Designing a minibinder against a WYL domain-containing protein

How can a small helical protein cover exposed hydrophobic side chains while also satisfying the charged and polar groups around them? This site on a WYL domain-containing protein from Actinomycetes poses that problem. It offers a largely nonpolar helix face that ends in arginines, beside a patch of tyrosine and histidines.

The target sequence is: MSCVEPTGDPVHRPEGFDLAESWREIADEVDRRRTPLEIQAICVPHGIGLLRMGLGDRLEVGGSTADGRIEVVIRGYNEHTLAGELAGLIEWLEVTGPPGVRDHLASIGNALVERYG

The starting binder is: SNHERRARMRELQQFMRELQAMRPDMDDKAAWLALMIADNEAYLASGRASGGEAARIRQNLRDNRHLLRIARQLMAHNQDLMRRAQAEMDALQ

This is the structural model for those sequences.
């Protein structure tokens, strides 16, 4: 008759703690890299809710301009991907700088006319 | 003893819950890294990036590839710990 006890090394809590700590470092680094780009824009007041719905925490709402529009700051990953996200919001939003995202929006507009126009 | 076995079982179950709780964040961030790498690779291949833009994208690719490699190693470690914990739990039953 063979009596088999559980064998092998038991799982140690310090090993799991080290894993969780190491993961937090990676997770924090990823979070820092998700939205390094910052751009400025002007949004009509009734568009702020739509922008928040699409952009979430990446939208910072500022003060009003003289014409009643609202200054906003928008964060994104890079010029290429942010322009793609903003293209559908152009009816409510005017990007004022820096020029990279505006250039990409123009390229998207040209491509849309070429494809669907 | 039965007392000791039940205490170890509870400890392993809690450890398993902690390991499992890490997975949604791991999956989310690894998927995001993989997606950005693929998108940036495709954009560079298209030839549409300016010289300065392309240089920035290449640096982001190097960094994100490095992070994804480490993330996948940690995810594999998480799975290994779950497998080992499950095997020990099975042996206690």
């Amino acid at each position: 008759m063979s009596c088999v006890e559980p064998t092998g090394d038991p799982v140690h809590r310090p090993e799991g703690f080290d894993l969780a700590e190491s993961w937090r470092e990676i997770a924090d680094e990823v979070d820092r890299r998700r939205t390094p780009l910052e751009i400025q824009a002007i949004c009509v007041p009734h568009g702020i809710g739509l922008l928040r719905m699409g952009l979430g925490d990446r939208l910072e709402v500022g003060g009003s301009t003289a014409d009643g529009r609202i200054e906003v700051v928008i964060r994104g990953y890079n010029e290429h991907t942010l322009a793609g996200e903003l293209a559908g919001l152009i009816e409510w939003l005017e990007v004022t700088g820096p020029p990279g995202v505006r250039d990409h929006l123009a390229s998207i507009g040209n491509a849309l006319v070429e494809r669907y126009g | 003893s039965n007392h000791e076995r039940r205490a170890r079982m509870r400890e392993l179950q809690q450890f398993m819950r902690e390991l499992q709780a890490m997975r949604p964040d791991m999956d989310d961030k690894a998927a995001w890294l993989a997606l950005m790498i693929a998108d940036n690779e495709a954009y560079l291949a298209s030839g549409r990036a300016s010289g300065g833009e392309a240089a920035r994208i290449r640096q982001n690719l190097r960094d994100n590839r490095h992070l994804l490699r480490i993330a996948r190693q940690l995810m594999a470690h998480n799975q290994d710990l779950m497998r080992r914990a499950q095997a020990e739990m099975d042996a206690l039953q």

All structures and effects on binding here are a prediction model's plausible guesses, and none has been measured.

Two binder helices lie across target L19, W23, I26 and V30. Each mutant is made from and compared with the reference, the best design so far. Residues belong to the binder unless marked as the target's.

What do D39F, E88F and A91N do to the starting design? Predicted affinity stays about level, so the reference stands. F39 rests against target T81 and F88 against target D9 and P10, while N91 makes no lasting contact. The new packing may be offset by the loss of R84's salt bridge to target E15.

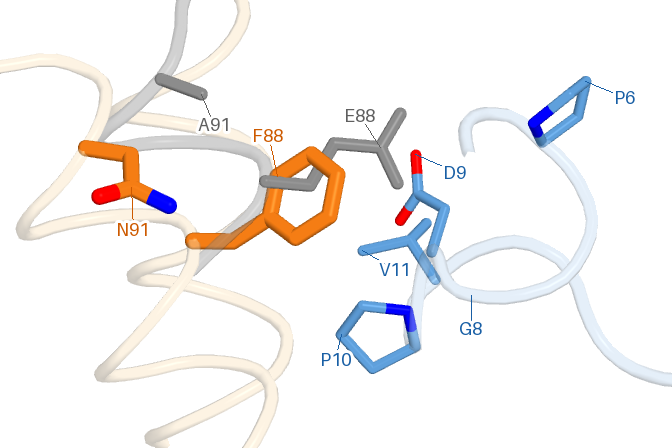
E88F and A91N are shown with target D9, P10 and V11, with old side chains gray, new ones orange and target residues blue. Here and below, any dashes link polar atoms that lie close in one sampled model; a bond that most other predictions lack is treated as absent in the text.

How do L74Y and R84Y, both in helix 2, fare? The modelled interface is about as good as before, and neither is kept. Y74 retains leucine's contacts with target L19, S22 and W23 and also reaches target I26. Y84 trades the salt bridge to target E15 for packing against target P10.

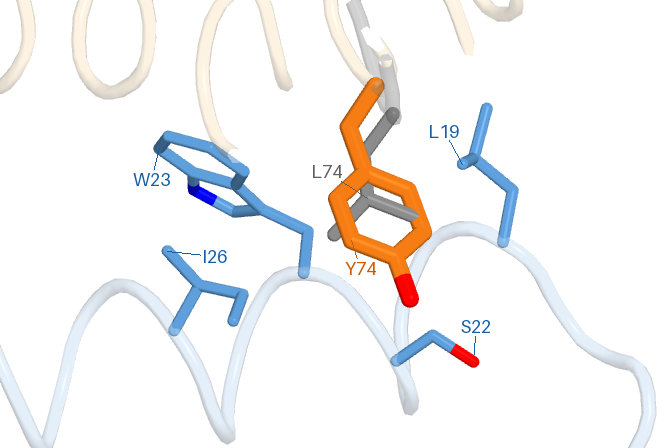
L74Y is shown with target L19, S22, W23 and I26.

What follows from M26Y, N40W and Y43L in helix 1? Predicted binding hardly changes, and the reference remains. Y26 meets target W23 as methionine does. L43 gives up tyrosine's packing against target H80 and H104, while W40 keeps a hydrogen bond to target Y77 and adds packing against target P36 and Y77, possibly compensating.

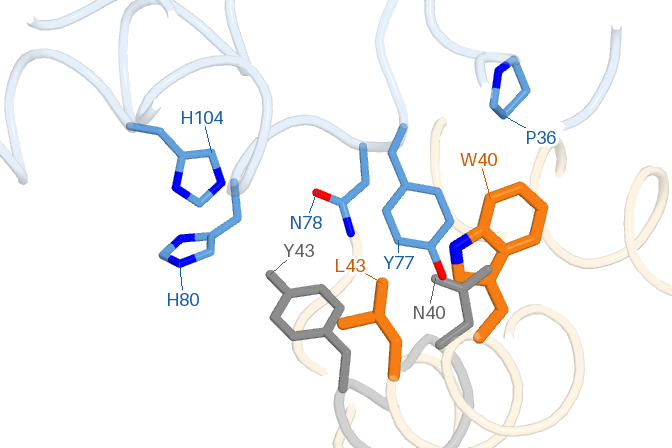
N40W and Y43L appear with target P36, Y77, H80 and H104.

What is the effect of F15I, E18M and E88D? Predicted affinity holds steady, so these are set aside. I15 lies against target V11, H12 and R13 instead of target G16, and D88 hydrogen bonds to the backbone of target V11. M18 exchanges a salt bridge with target R13 for contact with target G16 and F17.

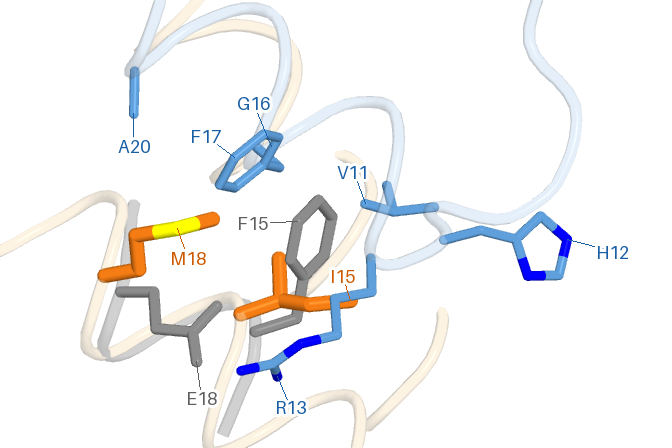
F15I and E18M appear with target V11, R13, G16 and F17.

How does the mutant with D28E and Y43W compare? It is predicted to improve binding and becomes the reference. The partners are unchanged: E28 pairs with target R34, and W43 lies against target H80 and H104. A longer acid or a broader ring might fit better, but the contacts do not show which matters.

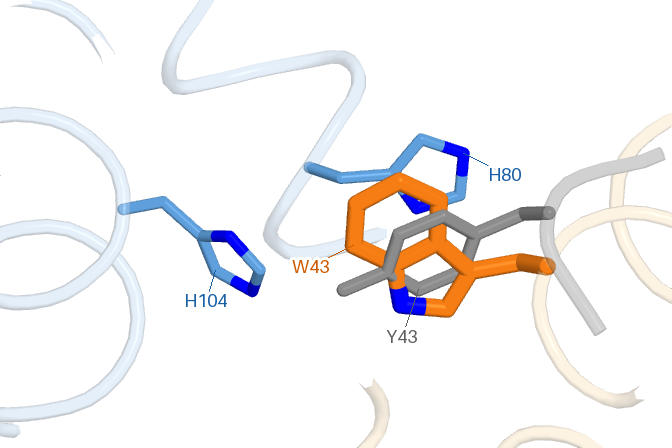
Y43W is shown with target H80 and H104.

What happens with D25N, L33D and D39Q? Predicted affinity falls, and the mutant is dropped. N25 loses the hydrogen bond to target W23, and Q39 the one to target H80. D33 leaves leucine's hydrophobic partner, target V30, to pair with target R34. The binder shifts and E28 loses that arginine, so the new salt bridge seems only to replace an old one.

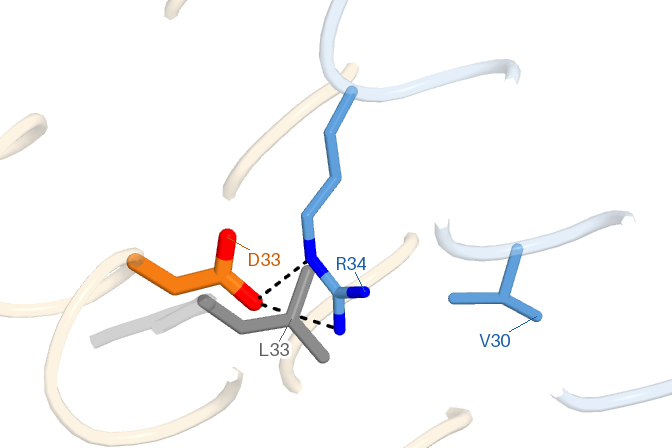
L33D is shown with target V30 and R34.

Where do F15Y, M36A and W43R lead? The modelled interface deteriorates, leaving the reference in place. Y15 adds hydrogen bonds to the backbone of target H12 and G16, and A36 still touches target Y77. R43, however, only grazes target N78 and H80, and losing the ring against the target histidines may outweigh the gains.

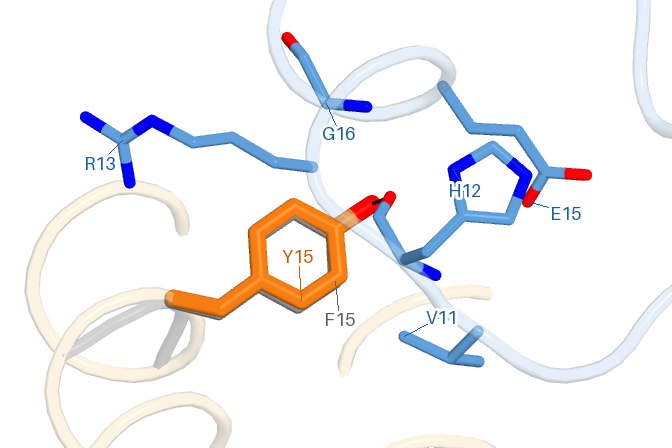
F15Y appears with target V11, H12, R13 and G16, with the old binder laid onto the new pose.

What comes of M26L, W32E and D39Y? Together they are predicted to impair binding and are discarded. L26 stays on target W23, and Y39 keeps the hydrogen bond to target H80. E32 replaces tryptophan's broad packing over target V30, R34 and Y77 with a salt bridge to target R34, which E28 then loses. Charge is probably a poor substitute for that nonpolar cover.

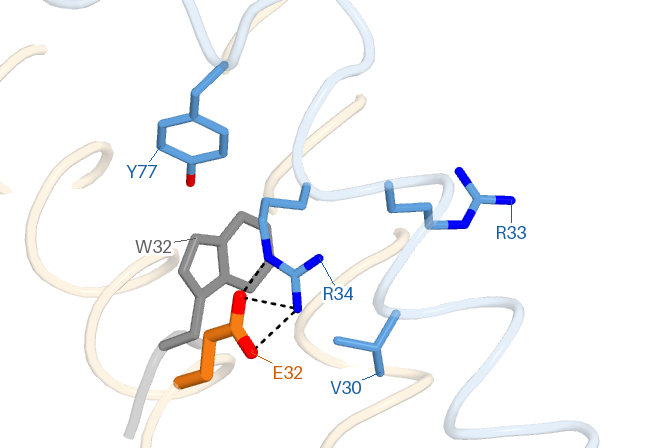
W32E is shown with target V30, R33, R34 and Y77.

How does the binder respond to M26R, E28A and L67M? Predicted affinity falls sharply, and none is kept. R26 still touches target W23, but A28 cannot pair with target R34. M67 moves from target E29 onto target W23, I26, A27 and V30, while M22, K29 and W32 lose contacts on that face. The methionine may be displacing established packing, though its effect is not isolated.

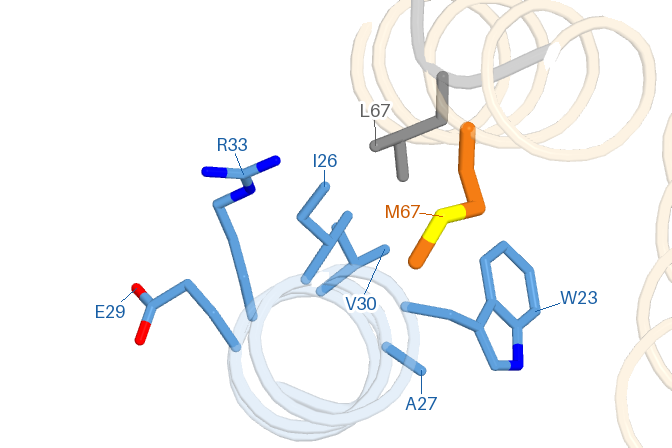
L67M appears with target W23, I26, A27, E29 and V30.

What do F15Q, W43A and N78V bring? They are predicted to diminish binding, so the reference holds. V78 sits closer to target L19, but Q15 loses target G16 and A43 no longer reaches target H80 or H104. The binder shifts, plausibly because rings at both ends of the interface are gone.

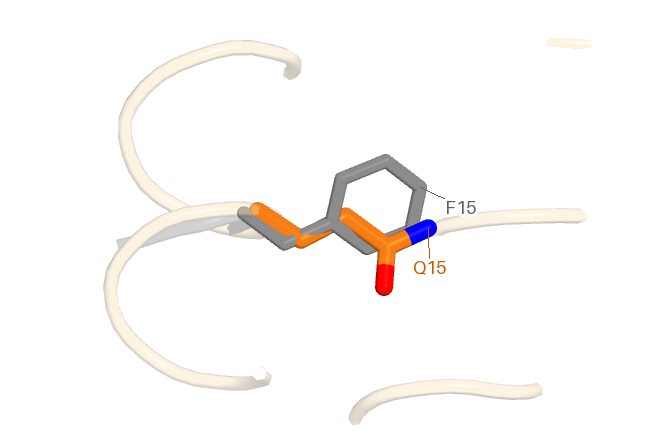
F15Q is shown with the old binder laid onto the new pose and no target residue near enough to draw.

What is the result of D39N, W43Y and I70L? Predicted affinity is essentially unchanged, and the reference stays. N39 drops the hydrogen bond to target H80, Y43 packs against that histidine alone, and L70 takes over isoleucine's contact with target I26. These conservative exchanges appear tolerable together.

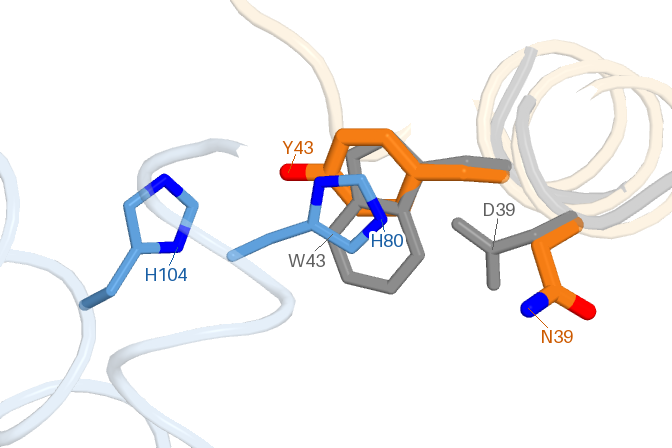
W43Y and D39N appear with target H80 and H104, with the old binder laid onto the new pose.

What about E28A, E53D and L81F? The modelled interface deteriorates, and the mutant is set aside. A28 again gives up the salt bridge to target R34. The shorter D53 loses the hydrogen bond to target H104 yet stays near the like charge of target E79, which also loses its pairing with R56. F81 keeps target L19 and swaps target E15 for target P14 and F17, apparently too little to make up for the lost polar contacts.

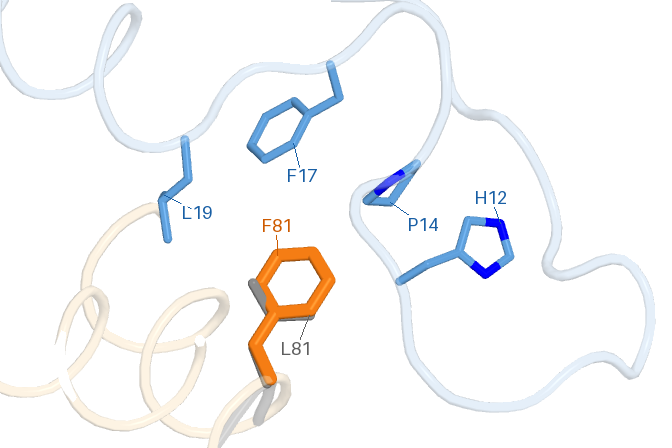
L81F appears with target P14, F17 and L19, with the old binder laid onto the new pose.

How do W43Y, N60D and H77Q fare? The modelled interface improves, and this mutant becomes the reference. Y43 rests on target H80 and hydrogen bonds to target H104. D60 gains a hydrogen bond to target Y77 as N40 loses its own, and Q77 eases away from target L19. The new hydrogen bonds may help, but W43Y also appears in an earlier, neutral mutant, and no single mutation can be credited.

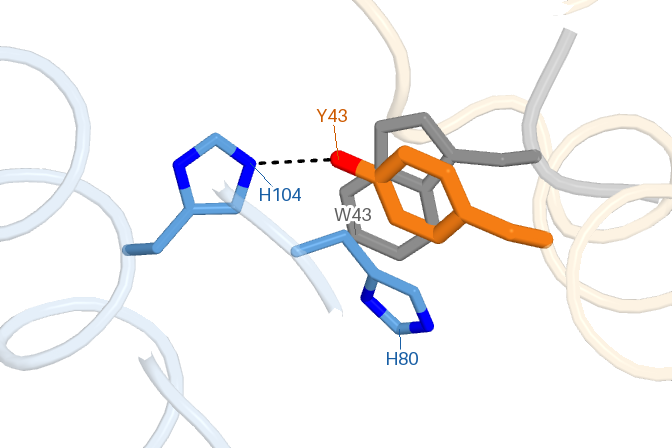
W43Y is shown with target H80 and H104.

What changes with D27N, D39S and L61I? They are predicted to boost binding, and all three pass into the reference. Positions 27 and 61 make no lasting contact with the target before or after. The small S39 only brushes target H80 and T81, and N40 takes over the hydrogen bond to target H80, while W32 gains target R33 and N78 gains target L19. Serine may leave its neighbor more room, though the contacts do not clearly explain the gain.

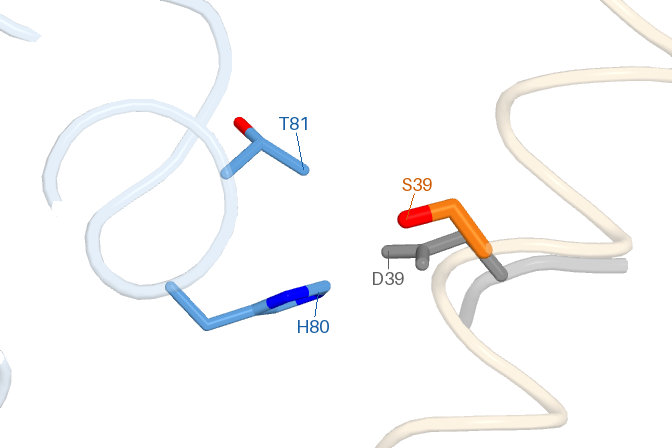
D39S is shown with target H80 and T81.

How does the mutant with D25L, Y43Q and E88F turn out? Predicted affinity falls steeply, so the reference stands. L25 cannot make aspartate's hydrogen bond to target W23. Q43 still touches target H80 but loses both packing and a hydrogen bond with target H104. F88 spreads over target G8, D9 and P10 at the cost of a hydrogen bond to the backbone of target V11. The extra packing probably cannot replace polar contacts lost along the whole interface.

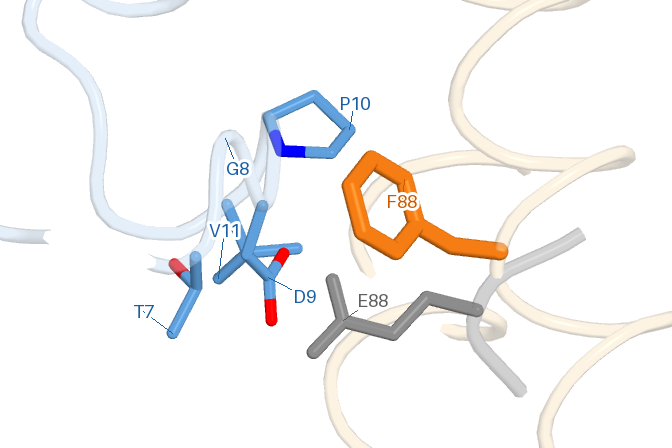
E88F is shown with target G8, D9, P10 and V11.

What do R8E, Y43R and A87R do? They are predicted to impair binding severely and are discarded. E8 loses arginine's hydrogen bond to the backbone of target V11, and position 87 stays out of steady contact. R43 keeps target H80 but lets go of target H104, and N40 loses its hydrogen bonds to target N78 and H80. A flexible, charged chain again seems to suit the histidine patch less than a ring does.

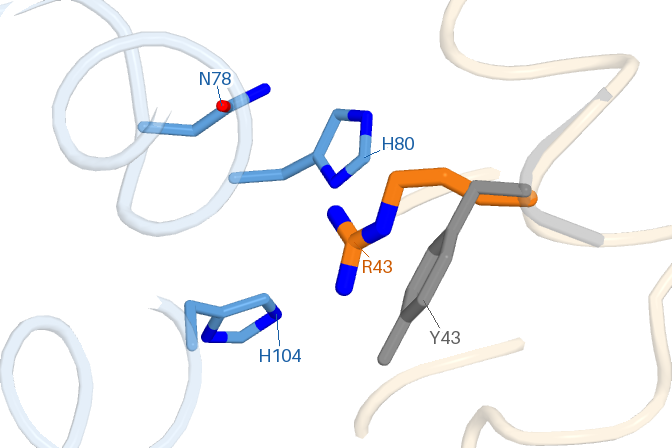
Y43R appears with target N78, H80 and H104, with the old binder laid onto the new pose.

Where do I57T, L67E and A71W in helix 2 lead? The modelled interface deteriorates greatly, and none is kept. The binder can no longer be placed reliably, so its new contacts are unknown. In the reference, I57 grazes target H80, L67 lies against target E29, and A71 against target W23. An acid at 67 may repel that glutamate, and tryptophan may be too bulky where alanine fits.

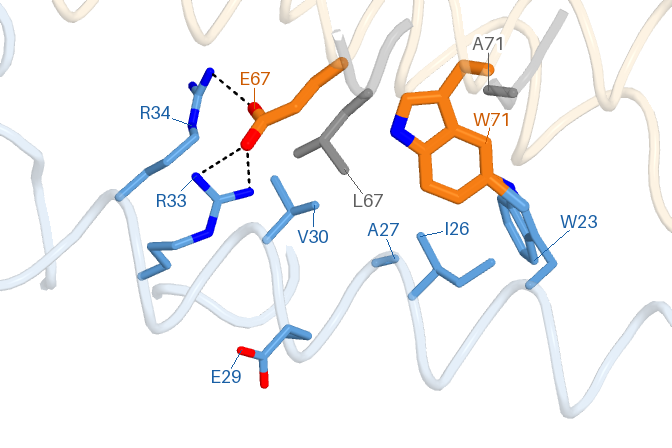
L67E and A71W are shown with target W23, I26, E29 and V30.

What follows from F15L, D63E and I70P? Predicted affinity stays about the same, and the reference is retained. L15 keeps target V11 but loses target R13 and G16, and E63 preserves the salt bridge to target R33. Proline usually strains a helix, yet P70 still meets target I26, and A71 and L74 also close onto that residue, perhaps compensating.

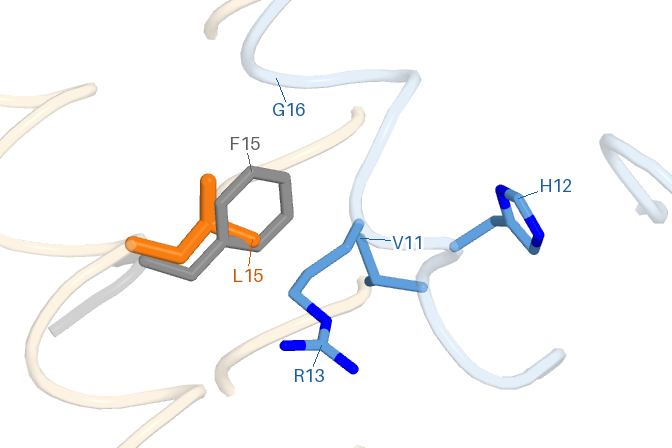
F15L is shown with target V11, H12, R13 and G16.

The best design overall is the mutant that adds D27N, D39S and L61I. It also carries D28E, N60D and H77Q, with position 43 back at tyrosine. Its predicted binding is far better than that of the starting design, and its interface is modelled with confidence.

Its sequence is: SNHERRARMRELQQFMRELQAMRPDMNEKAAWLALMIASNEAYLASGRASGGEAARIRQDIRDNRHLLRIARQLMAQNQDLMRRAQAEMDALQ

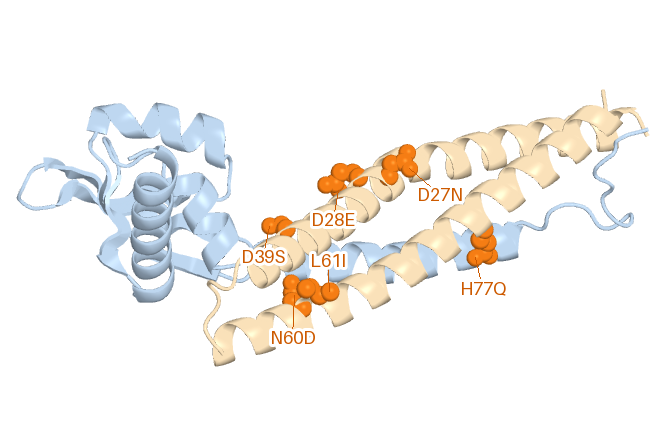
The whole final complex is shown with the target pale blue, the binder pale orange and the side chains that differ from the start as orange spheres.

The predictions favor a binder that covers target L19, W23, I26 and V30 with nonpolar side chains at 22, 26, 33, 70 and 74, a small residue at 71, and a broad tryptophan at 32. Around this core they favor acids at 28 for target R34 and at 60 and 63 for target R33, with hydrogen bonding from D25 to target W23, N40 to target N78 and H80, and E53 to target H104. Target H80 and H104 are best matched by tyrosine or tryptophan at 43, although leucine is tolerated in the mutant that also has N40W. Position 15 accepts several hydrophobic shapes.

Because the mutations come in groups, the cautions are inferences. The predictions argue against removing the acid at 28, putting acids in place of the hydrophobic residues at 32, 33 or 67, crowding position 71, or replacing the ring at 43 with alanine, glutamine or arginine.